Researcher: The target is a lipoate-protein ligase from Thermoprotei, possibly a single domain of it: MKVVVGEVKAQKGVIRTKIACMNKEWRIEFTGDFMVYPEEIVFQLEEELGGSPMTLDYYILKIQTILSKAELFGCTVDDFVSSFQKAFSEASRVCLEY

The starting minibinder is: GPSVREQIEAILVQLFPRLQNPETSADIKAEMLASFVNEDGELDEEKLAALPPEAQALLRSVFEAYREETGEASAEGFAAFLREQLEQ

Structure prediction before any mutation:
């Protein structure tokens, strides 16, 4: 299993995307100084982004669509997209064929 | 009875029972809870109704304590009050 991280500075602190990959399966987690209300939206997002790797455009659309259903505190949808793009770039180099 | 701070923490546990982001600051928690106060300085009854009954009762109680202590009723004032309680 390999893990990569992308970080961006948000309004109050850091928002971080972690991508773990093993057997061509990706798992995504978001952490940092933020809240997503209601809470289940961020877990739904993490679940829907996980699985076989997809294109960057696919992920960006999913992030934007799912988070449109929530209120964000301490960050914006663009912060999530930016942190994910950084992690995705690393995962594309490290996790390809894994 | 429970302190105002204990009531705030109880609300957070009910709204975020799976809490997996330990890095969240008091400022962000306060902003989130203060979002239940509308532009007229009243609790947003529609948003509040979506919460579990215990959380509704606790949030009403905390908002009343804020109003009693400060004499004010605004989202911004409530956020400041909440942050102070959480940072003690």
């Amino acid at each position: 299993m390999k893990v990569v991280v992308g970080e961006v500075k948000a309004q109050k602190g850091v928002i971080r995307t972690k991508i773990a990959c093993m057997n061509k399966e990706w798992r995504i987690e978001f952490t940092g100084d933020f809240m997503v209300y209601p809470e289940e939206i961020v877990f739904q997002l993490e679940e829907e982004l996980g699985g076989s790797p997809m294109t960057l455009d696919y992920y960006i659309l999913k992030i934007q669509t799912i988070l449109s259903k929530a209120e964000l505190f301490g960050c914006t949808v663009d912060d999530f997209v930016s942190s994910f793009q950084k992690a995705f770039s690393e995962a594309s180099r490290v996790c390809l064929e894994y | 009875g429970p302190s105002v701070r204990e009531q705030i923490e109880a609300i957070l546990v009910q709204l975020f029972p799976r809490l997996q982001n330990p890095e969240t600051s008091a400022d962000i928690k306060a902003e989130m809870l203060a979002s239940f106060v509308n532009e007229d300085g009243e609790l947003d009854e529609e948003k509040l109704a979506a919460l579990p009954p215990e959380a509704q009762a606790l949030l009403r109680s905390v908002f009343e304590a804020y109003r009693e202590e400060t004499g004010e009723a605004s989202a911004e004032g409530f956020a400041a009050f909440l942050r102070e309680q959480l940072e003690q």

Where does it sit?

Modeller: Mainly along the target's Gly32 to Glu39, with Lys12, Arg16, Phe43, Glu71, Phe73 and Gly74 nearby. The binder meets this surface chiefly through its second helix and the preceding loop. The structures, and every gain, loss or tie we discuss, are computational estimates rather than measurements.

Researcher: What does changing the binder's phenylalanine 16 to serine do? That loop residue lies against the target's Met35, Tyr37 and Glu39.

Modeller: The mutant ranks lower than the start. Serine hydrogen-bonds to Glu39 but gives up the ring's packing. The binder's Arg18 gains bonds to the target's Phe30 and Glu46, apparently too little to compensate.

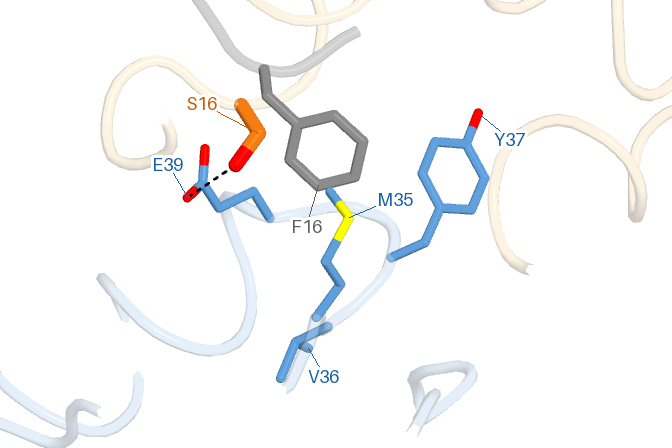
Phenylalanine 16 to serine near the target's Met35, Tyr37 and Glu39, with the old side chain gray, the new one orange and target residues blue. These views use one predicted model apiece and draw its polar contacts as dashes; the text follows the consensus of the predictions, so the two can differ.

Researcher: What about arginine 18 to isoleucine with isoleucine 28 to phenylalanine? Arg18, in the loop, touches the target's Phe43 and bonds through its backbone to Glu39. Ile28, in the second helix, nestles among the target's Lys12, Asp33, Phe34, Met35, Phe73 and Gly74.

Modeller: This comes out far behind in the prediction, with no reliable placement of the binder. A ring may crowd the space around position 28, but either change could be responsible.

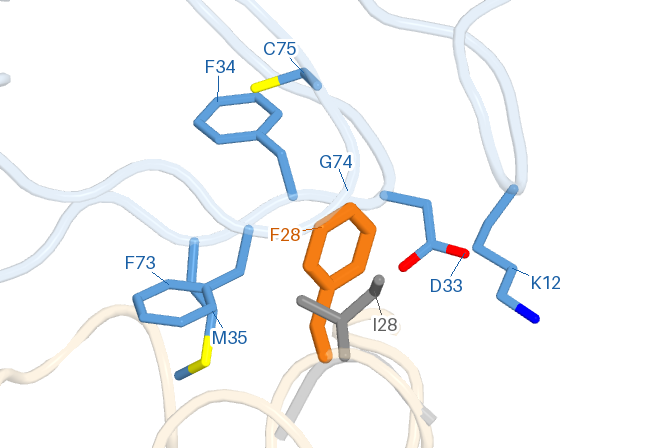
Isoleucine 28 to phenylalanine, overlaid on the earlier pose near the target's Asp33, Met35 and Phe73.

Researcher: Suppose we pair phenylalanine 16 to tyrosine with leucine 51 to lysine? Phe16 covers the target's Met35, Tyr37 and Glu39, while Leu51, in another loop, only grazes Tyr37.

Modeller: The pair is far inferior by the score. The binder settles differently: Tyr16 meets the target's Tyr37 and Phe73, Lys51 finds no lasting partner, and binder residues 18 and 19 lose their backbone bonds to Glu39. The added hydroxyl may displace the loop, though the lysine could contribute.

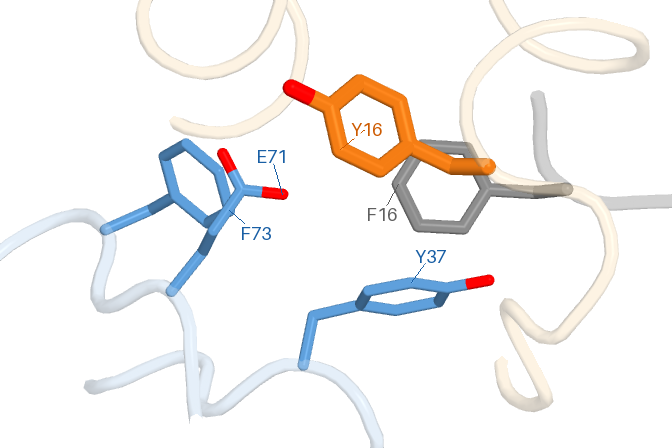
Phenylalanine 16 to tyrosine near the target's Tyr37, Glu71 and Phe73, with the old binder overlaid on the new pose.

Researcher: And phenylalanine 16 to isoleucine alone, against the same three target residues?

Modeller: It ranks far lower, and the prediction finds no dependable binding arrangement. A side chain branched close to the backbone may be a poor substitute for a flat ring.

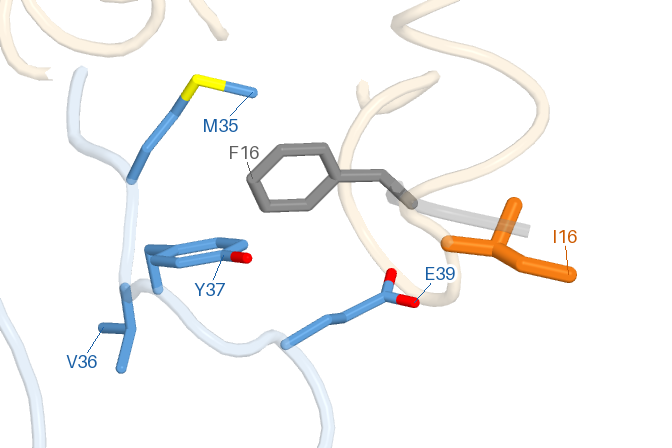
Phenylalanine 16 to isoleucine, overlaid on the earlier pose beside the target's Met35, Tyr37 and Glu39.

Researcher: In the second helix, Lys29 rests against the target's Met35. How does lysine 29 to aspartate fare?

Modeller: It comes out behind. Aspartate forms a salt bridge with the target's Lys12, but the binder moves. Its Leu19 loses a backbone bond to the target's Glu39, and its Glu23 loses a salt bridge to the target's Arg16. The new charge pair seems to come at the expense of existing contacts.

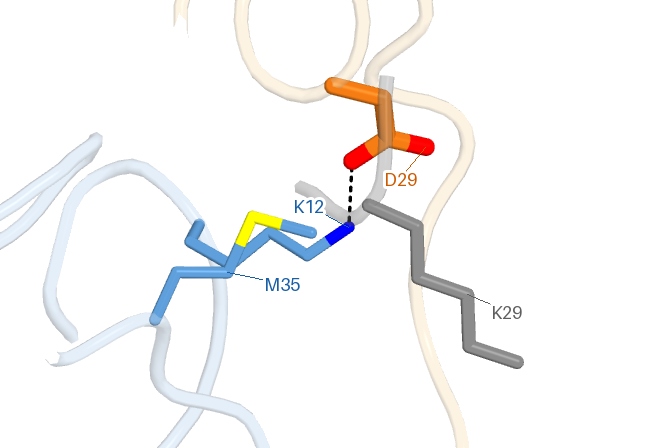
Lysine 29 to aspartate with the target's Lys12 and Met35.

Researcher: What happens with phenylalanine 16 to leucine, where the ring meets the target's Met35, Tyr37 and Glu39?

Modeller: That mutant ranks far lower. Leucine keeps Met35 and Glu39 but loses Tyr37, suggesting that hydrophobicity alone is insufficient. The contacts don't explain why serine costs less.

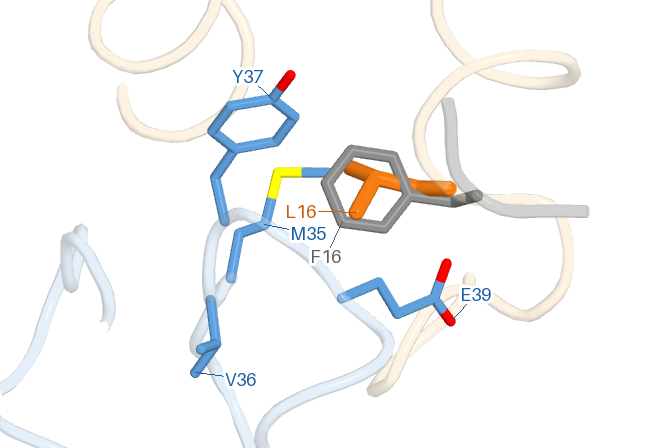
Phenylalanine 16 to leucine beside the target's Met35, Tyr37 and Glu39.

Researcher: The loop's Leu19 contributes just a backbone hydrogen bond to the target's Glu39. What about leucine 19 to arginine?

Modeller: It comes out ahead in the prediction and becomes the current lead. Arginine keeps that bond, lies along the target's Phe43, hydrogen-bonds to Phe30's backbone and forms a salt bridge with Glu46. Its long stem and positive tip probably suit a patch with an aromatic ring beside an acid.

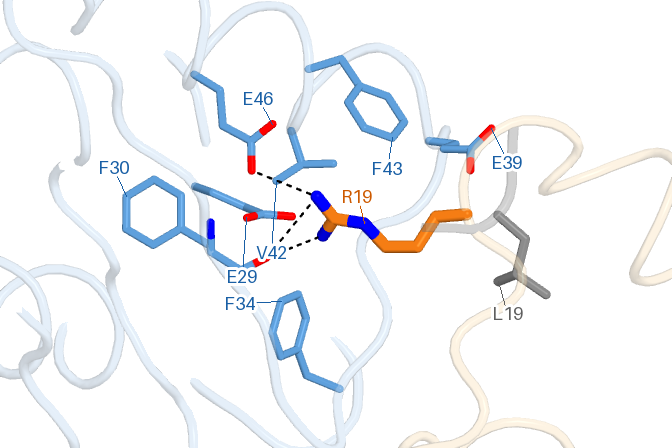
Leucine 19 to arginine among the target's Phe30, Glu39, Phe43 and Glu46.

Researcher: With Arg19 carried forward, what does proline 22 to serine do? That loop proline has no persistent target contact.

Modeller: The two are about level, so the current lead stays. Serine also makes no lasting contact. The binder's Arg19 picks up the target's Phe34 but loses Glu46, and its Asn21 loses a bond to the target's Gly32. That salt bridge may therefore be only part of arginine's advantage.

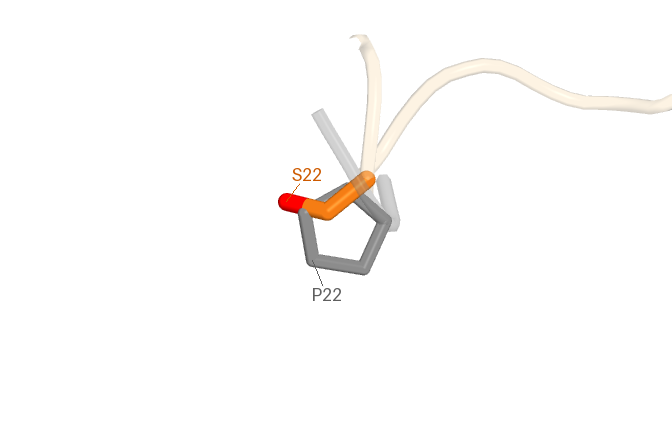
Proline 22 to serine, with no target residue close enough to draw.

Researcher: Consider glutamate 23 to isoleucine with glutamate 31 to arginine. Glu23, in the loop, pairs with the target's Arg16 and touches Gly32. Glu31, in the second helix, leans on the target's Phe73.

Modeller: Together they are inferior by the score. Ile23 only brushes the target's Asp33, and Arg31 hydrogen-bonds to its Gln11. Losing the salt bridge could hurt, as could placing a positive charge near the target's Lys12, but the effects can't be separated.

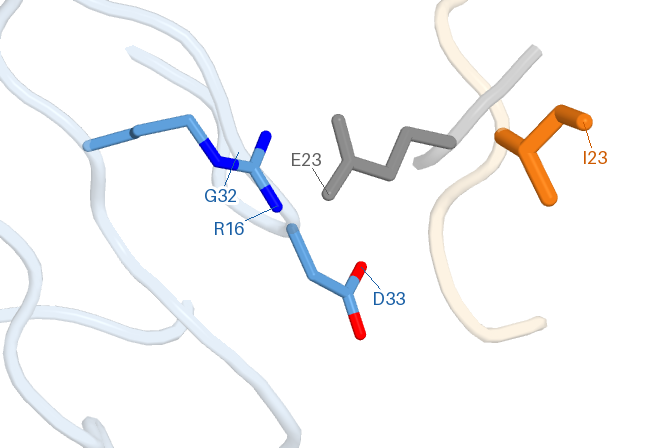
Glutamate 23 to isoleucine near the target's Arg16, Gly32 and Asp33.

Researcher: And proline 17 to methionine with glutamate 31 to alanine? The loop proline skims the target's Glu39, and Glu31 contacts its Phe73.

Modeller: This mutant ranks below the current lead. Met17 makes a backbone hydrogen bond to Glu39, while Ala31 hardly reaches Phe73. The cost might come from a looser loop without proline, from the lost glutamate, or from both.

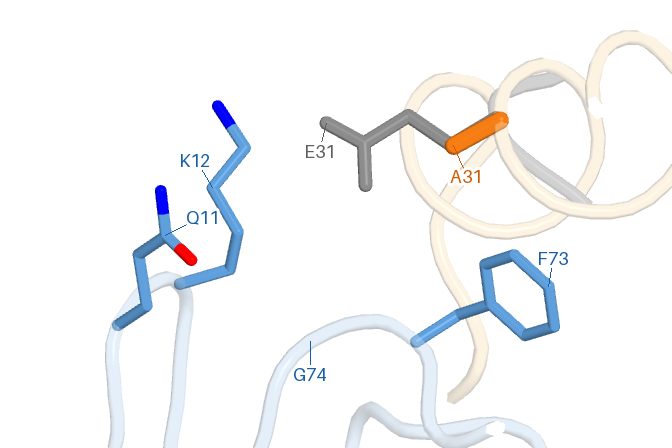
Glutamate 31 to alanine near the target's Gln11, Lys12 and Phe73.

Researcher: What about threonine 24 to valine with isoleucine 28 to threonine? Thr24, in the loop, bonds to the backbone of the target's Phe34 and touches Met35. Ile28 sits among the target's Lys12, Asp33 to Met35, Phe73 and Gly74.

Modeller: The pair ranks higher and becomes the current lead, retaining Arg19. Val24 gives up the hydrogen bond but keeps Met35. Thr28 gains a hydrogen bond to Asp33 while staying against Phe34, Met35 and Phe73, and the binder's Asp27 now nestles against the target's Lys12. A small polar side chain plausibly suits this partly charged hollow, although neither change can be credited alone.

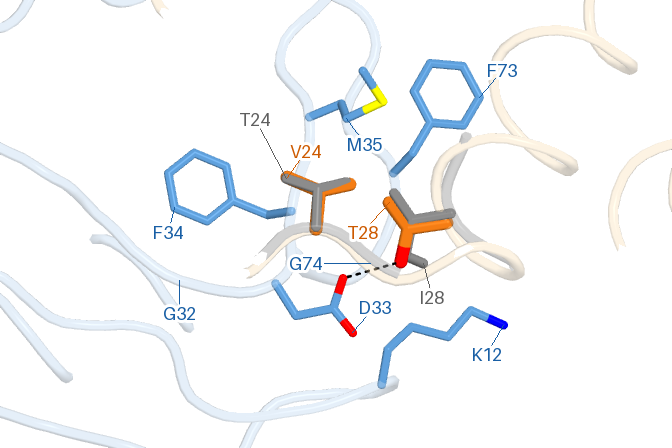
Isoleucine 28 to threonine and threonine 24 to valine near the target's Asp33, Phe34, Met35 and Phe73.

Researcher: In this design, the binder's Glu31 forms a salt bridge with the target's Lys12. How does glutamate 31 to phenylalanine compare?

Modeller: It comes out behind. The ring makes only glancing contact with the target's Phe73, so it seems to surrender a charge pair for little packing. The arginine and alanine mutants also fit a preference for an acid here.

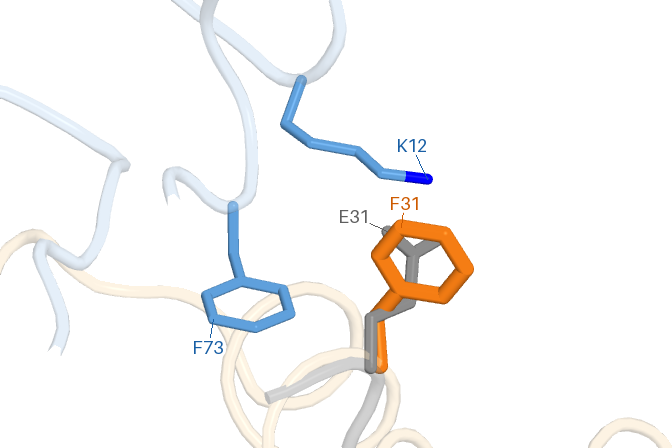
Glutamate 31 to phenylalanine with the target's Lys12 and Phe73.

Researcher: Take phenylalanine 16 to arginine with glutamate 23 to lysine. Phe16 still covers the target's Met35, Tyr37 and Glu39, while Glu23 bonds to the target's Arg16 and Gly32 backbone.

Modeller: The result is far inferior by the score. The new arginine touches Met35 and pairs with Glu39 but misses Tyr37, and binder residues 18 and 19 lose their backbone bonds to Glu39. Lys23 still touches Gly32 but keeps neither bond, and the target's Arg16 may repel it. Both changes could contribute.

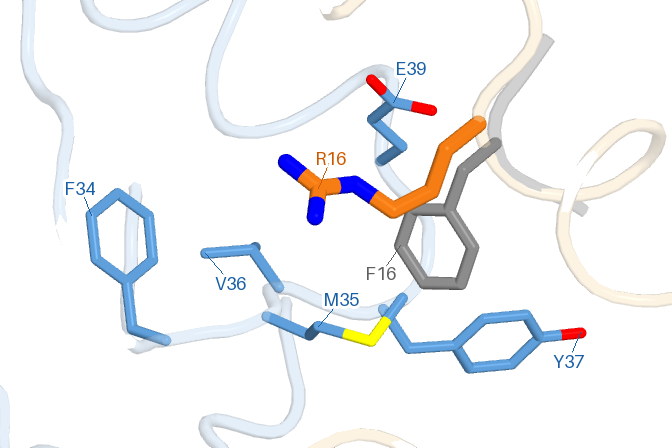
Phenylalanine 16 to arginine near the target's Met35, Tyr37 and Glu39.

Researcher: What of phenylalanine 16 to methionine with arginine 19 to lysine? Phe16 has those same partners, and Arg19 engages the target's Glu39, Phe43 and Glu46.

Modeller: It ranks lower. Met16 retains Met35 and Glu39 without Tyr37. Lys19 keeps Glu39 and Phe43 and bonds to the target's Phe30 backbone, but lacks the Glu46 salt bridge. Each looks like an incomplete replacement, with its share of the loss unknown.

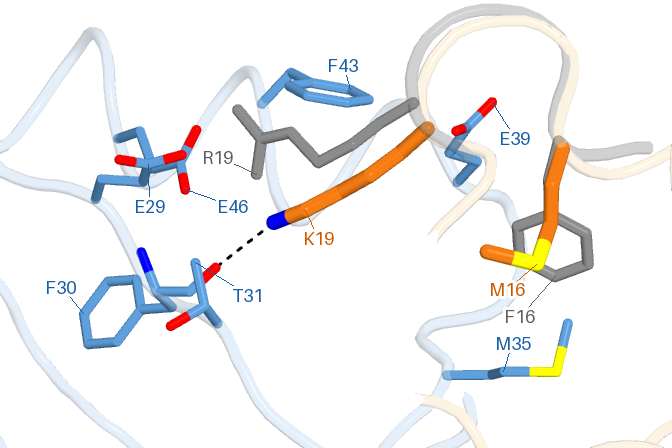
Arginine 19 to lysine and phenylalanine 16 to methionine near the target's Phe30, Met35, Glu39, Phe43 and Glu46.

Researcher: And arginine 19 to leucine with threonine 28 to methionine? Arg19 reaches the target's Phe43 and Glu46, while Thr28 bonds to its Asp33 and touches Phe34, Met35 and Phe73.

Modeller: This comes out far behind the current lead. Leu19 keeps only the backbone bond to the target's Glu39. Met28 spreads to the target's Lys12 and Gly74 but loses the Asp33 hydrogen bond. The earlier comparison at position 19 suggests leucine explains some of the drop, leaving methionine's part uncertain.

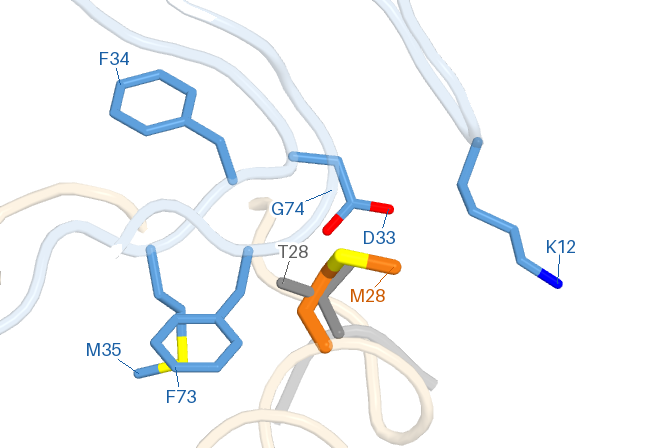
Threonine 28 to methionine among the target's Lys12, Asp33, Met35 and Phe73.

Researcher: Met32, in the second helix, lies against the target's Met35 and Phe73. What does methionine 32 to isoleucine do?

Modeller: The mutant is inferior by the score. Isoleucine keeps both partners, and the binder's Asn21 gains a bond to the target's Phe34. However, the binder's Thr28 and Lys29 lose Met35, and its Phe36 loses the target's Tyr37. The branched side chain may disturb how the helix sits.

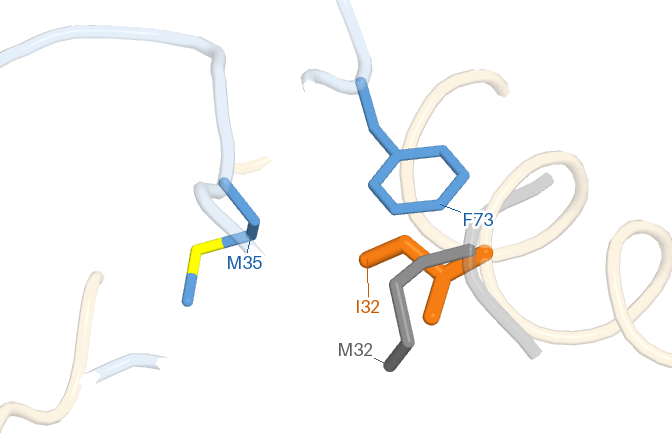
Methionine 32 to isoleucine beside the target's Met35 and Phe73.

Researcher: In the same helix, Asp27 touches the target's Lys12 and forms a salt bridge with it. What about aspartate 27 to glutamate?

Modeller: They rank about equally, so Asp27 stays. Glutamate makes the same contacts, probably because the flexible lysine accommodates either length.

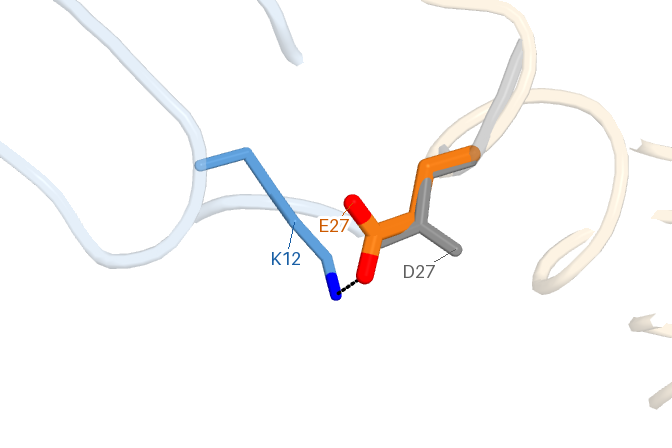
Aspartate 27 to glutamate with the target's Lys12.

Researcher: Which design is best overall?

Modeller: The one combining leucine 19 to arginine, threonine 24 to valine and isoleucine 28 to threonine. It ranks far above the start and has a confidently predicted interface, though real binding is unknown. Its sequence is: GPSVREQIEAILVQLFPRRQNPEVSADTKAEMLASFVNEDGELDEEKLAALPPEAQALLRSVFEAYREETGEASAEGFAAFLREQLEQ

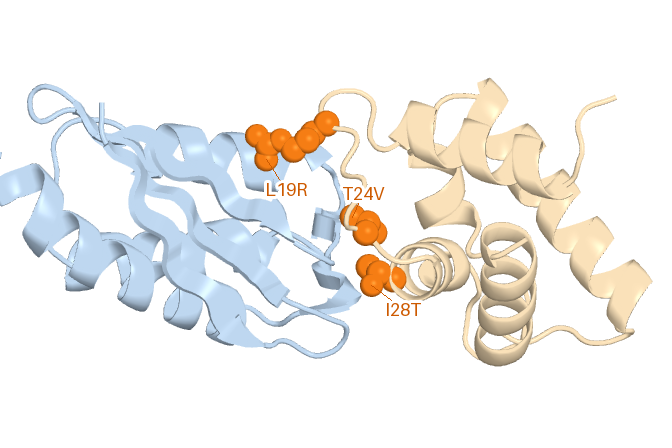
The final complex, with the target pale blue, the binder pale orange and side chains differing from the start as orange spheres.

Researcher: So what does this target want from a binder?

Modeller: The predictions favor covering the target's Met35, Tyr37 and Phe73 with hydrophobic side chains, notably phenylalanine at binder position 16 and flexible methionine at 32. They favor arginine at 19, reaching the target's Phe43 and Glu46, with the loop backbone bonded to Glu39. Valine at 24 and threonine at 28 are favored as a pair, beside the target's Met35 and Asp33.

Acids at binder positions 23, 27 and 31 complement the target's Arg16 and Lys12. Either acid serves at 27, and 22 tolerates serine. The predictions discourage replacing Phe16, putting isoleucine at 32 or aspartate at 29, and removing the acid at 31. Large side chains at 28 and loss of the acid at 23 also look unfavorable, though that evidence comes only from paired changes.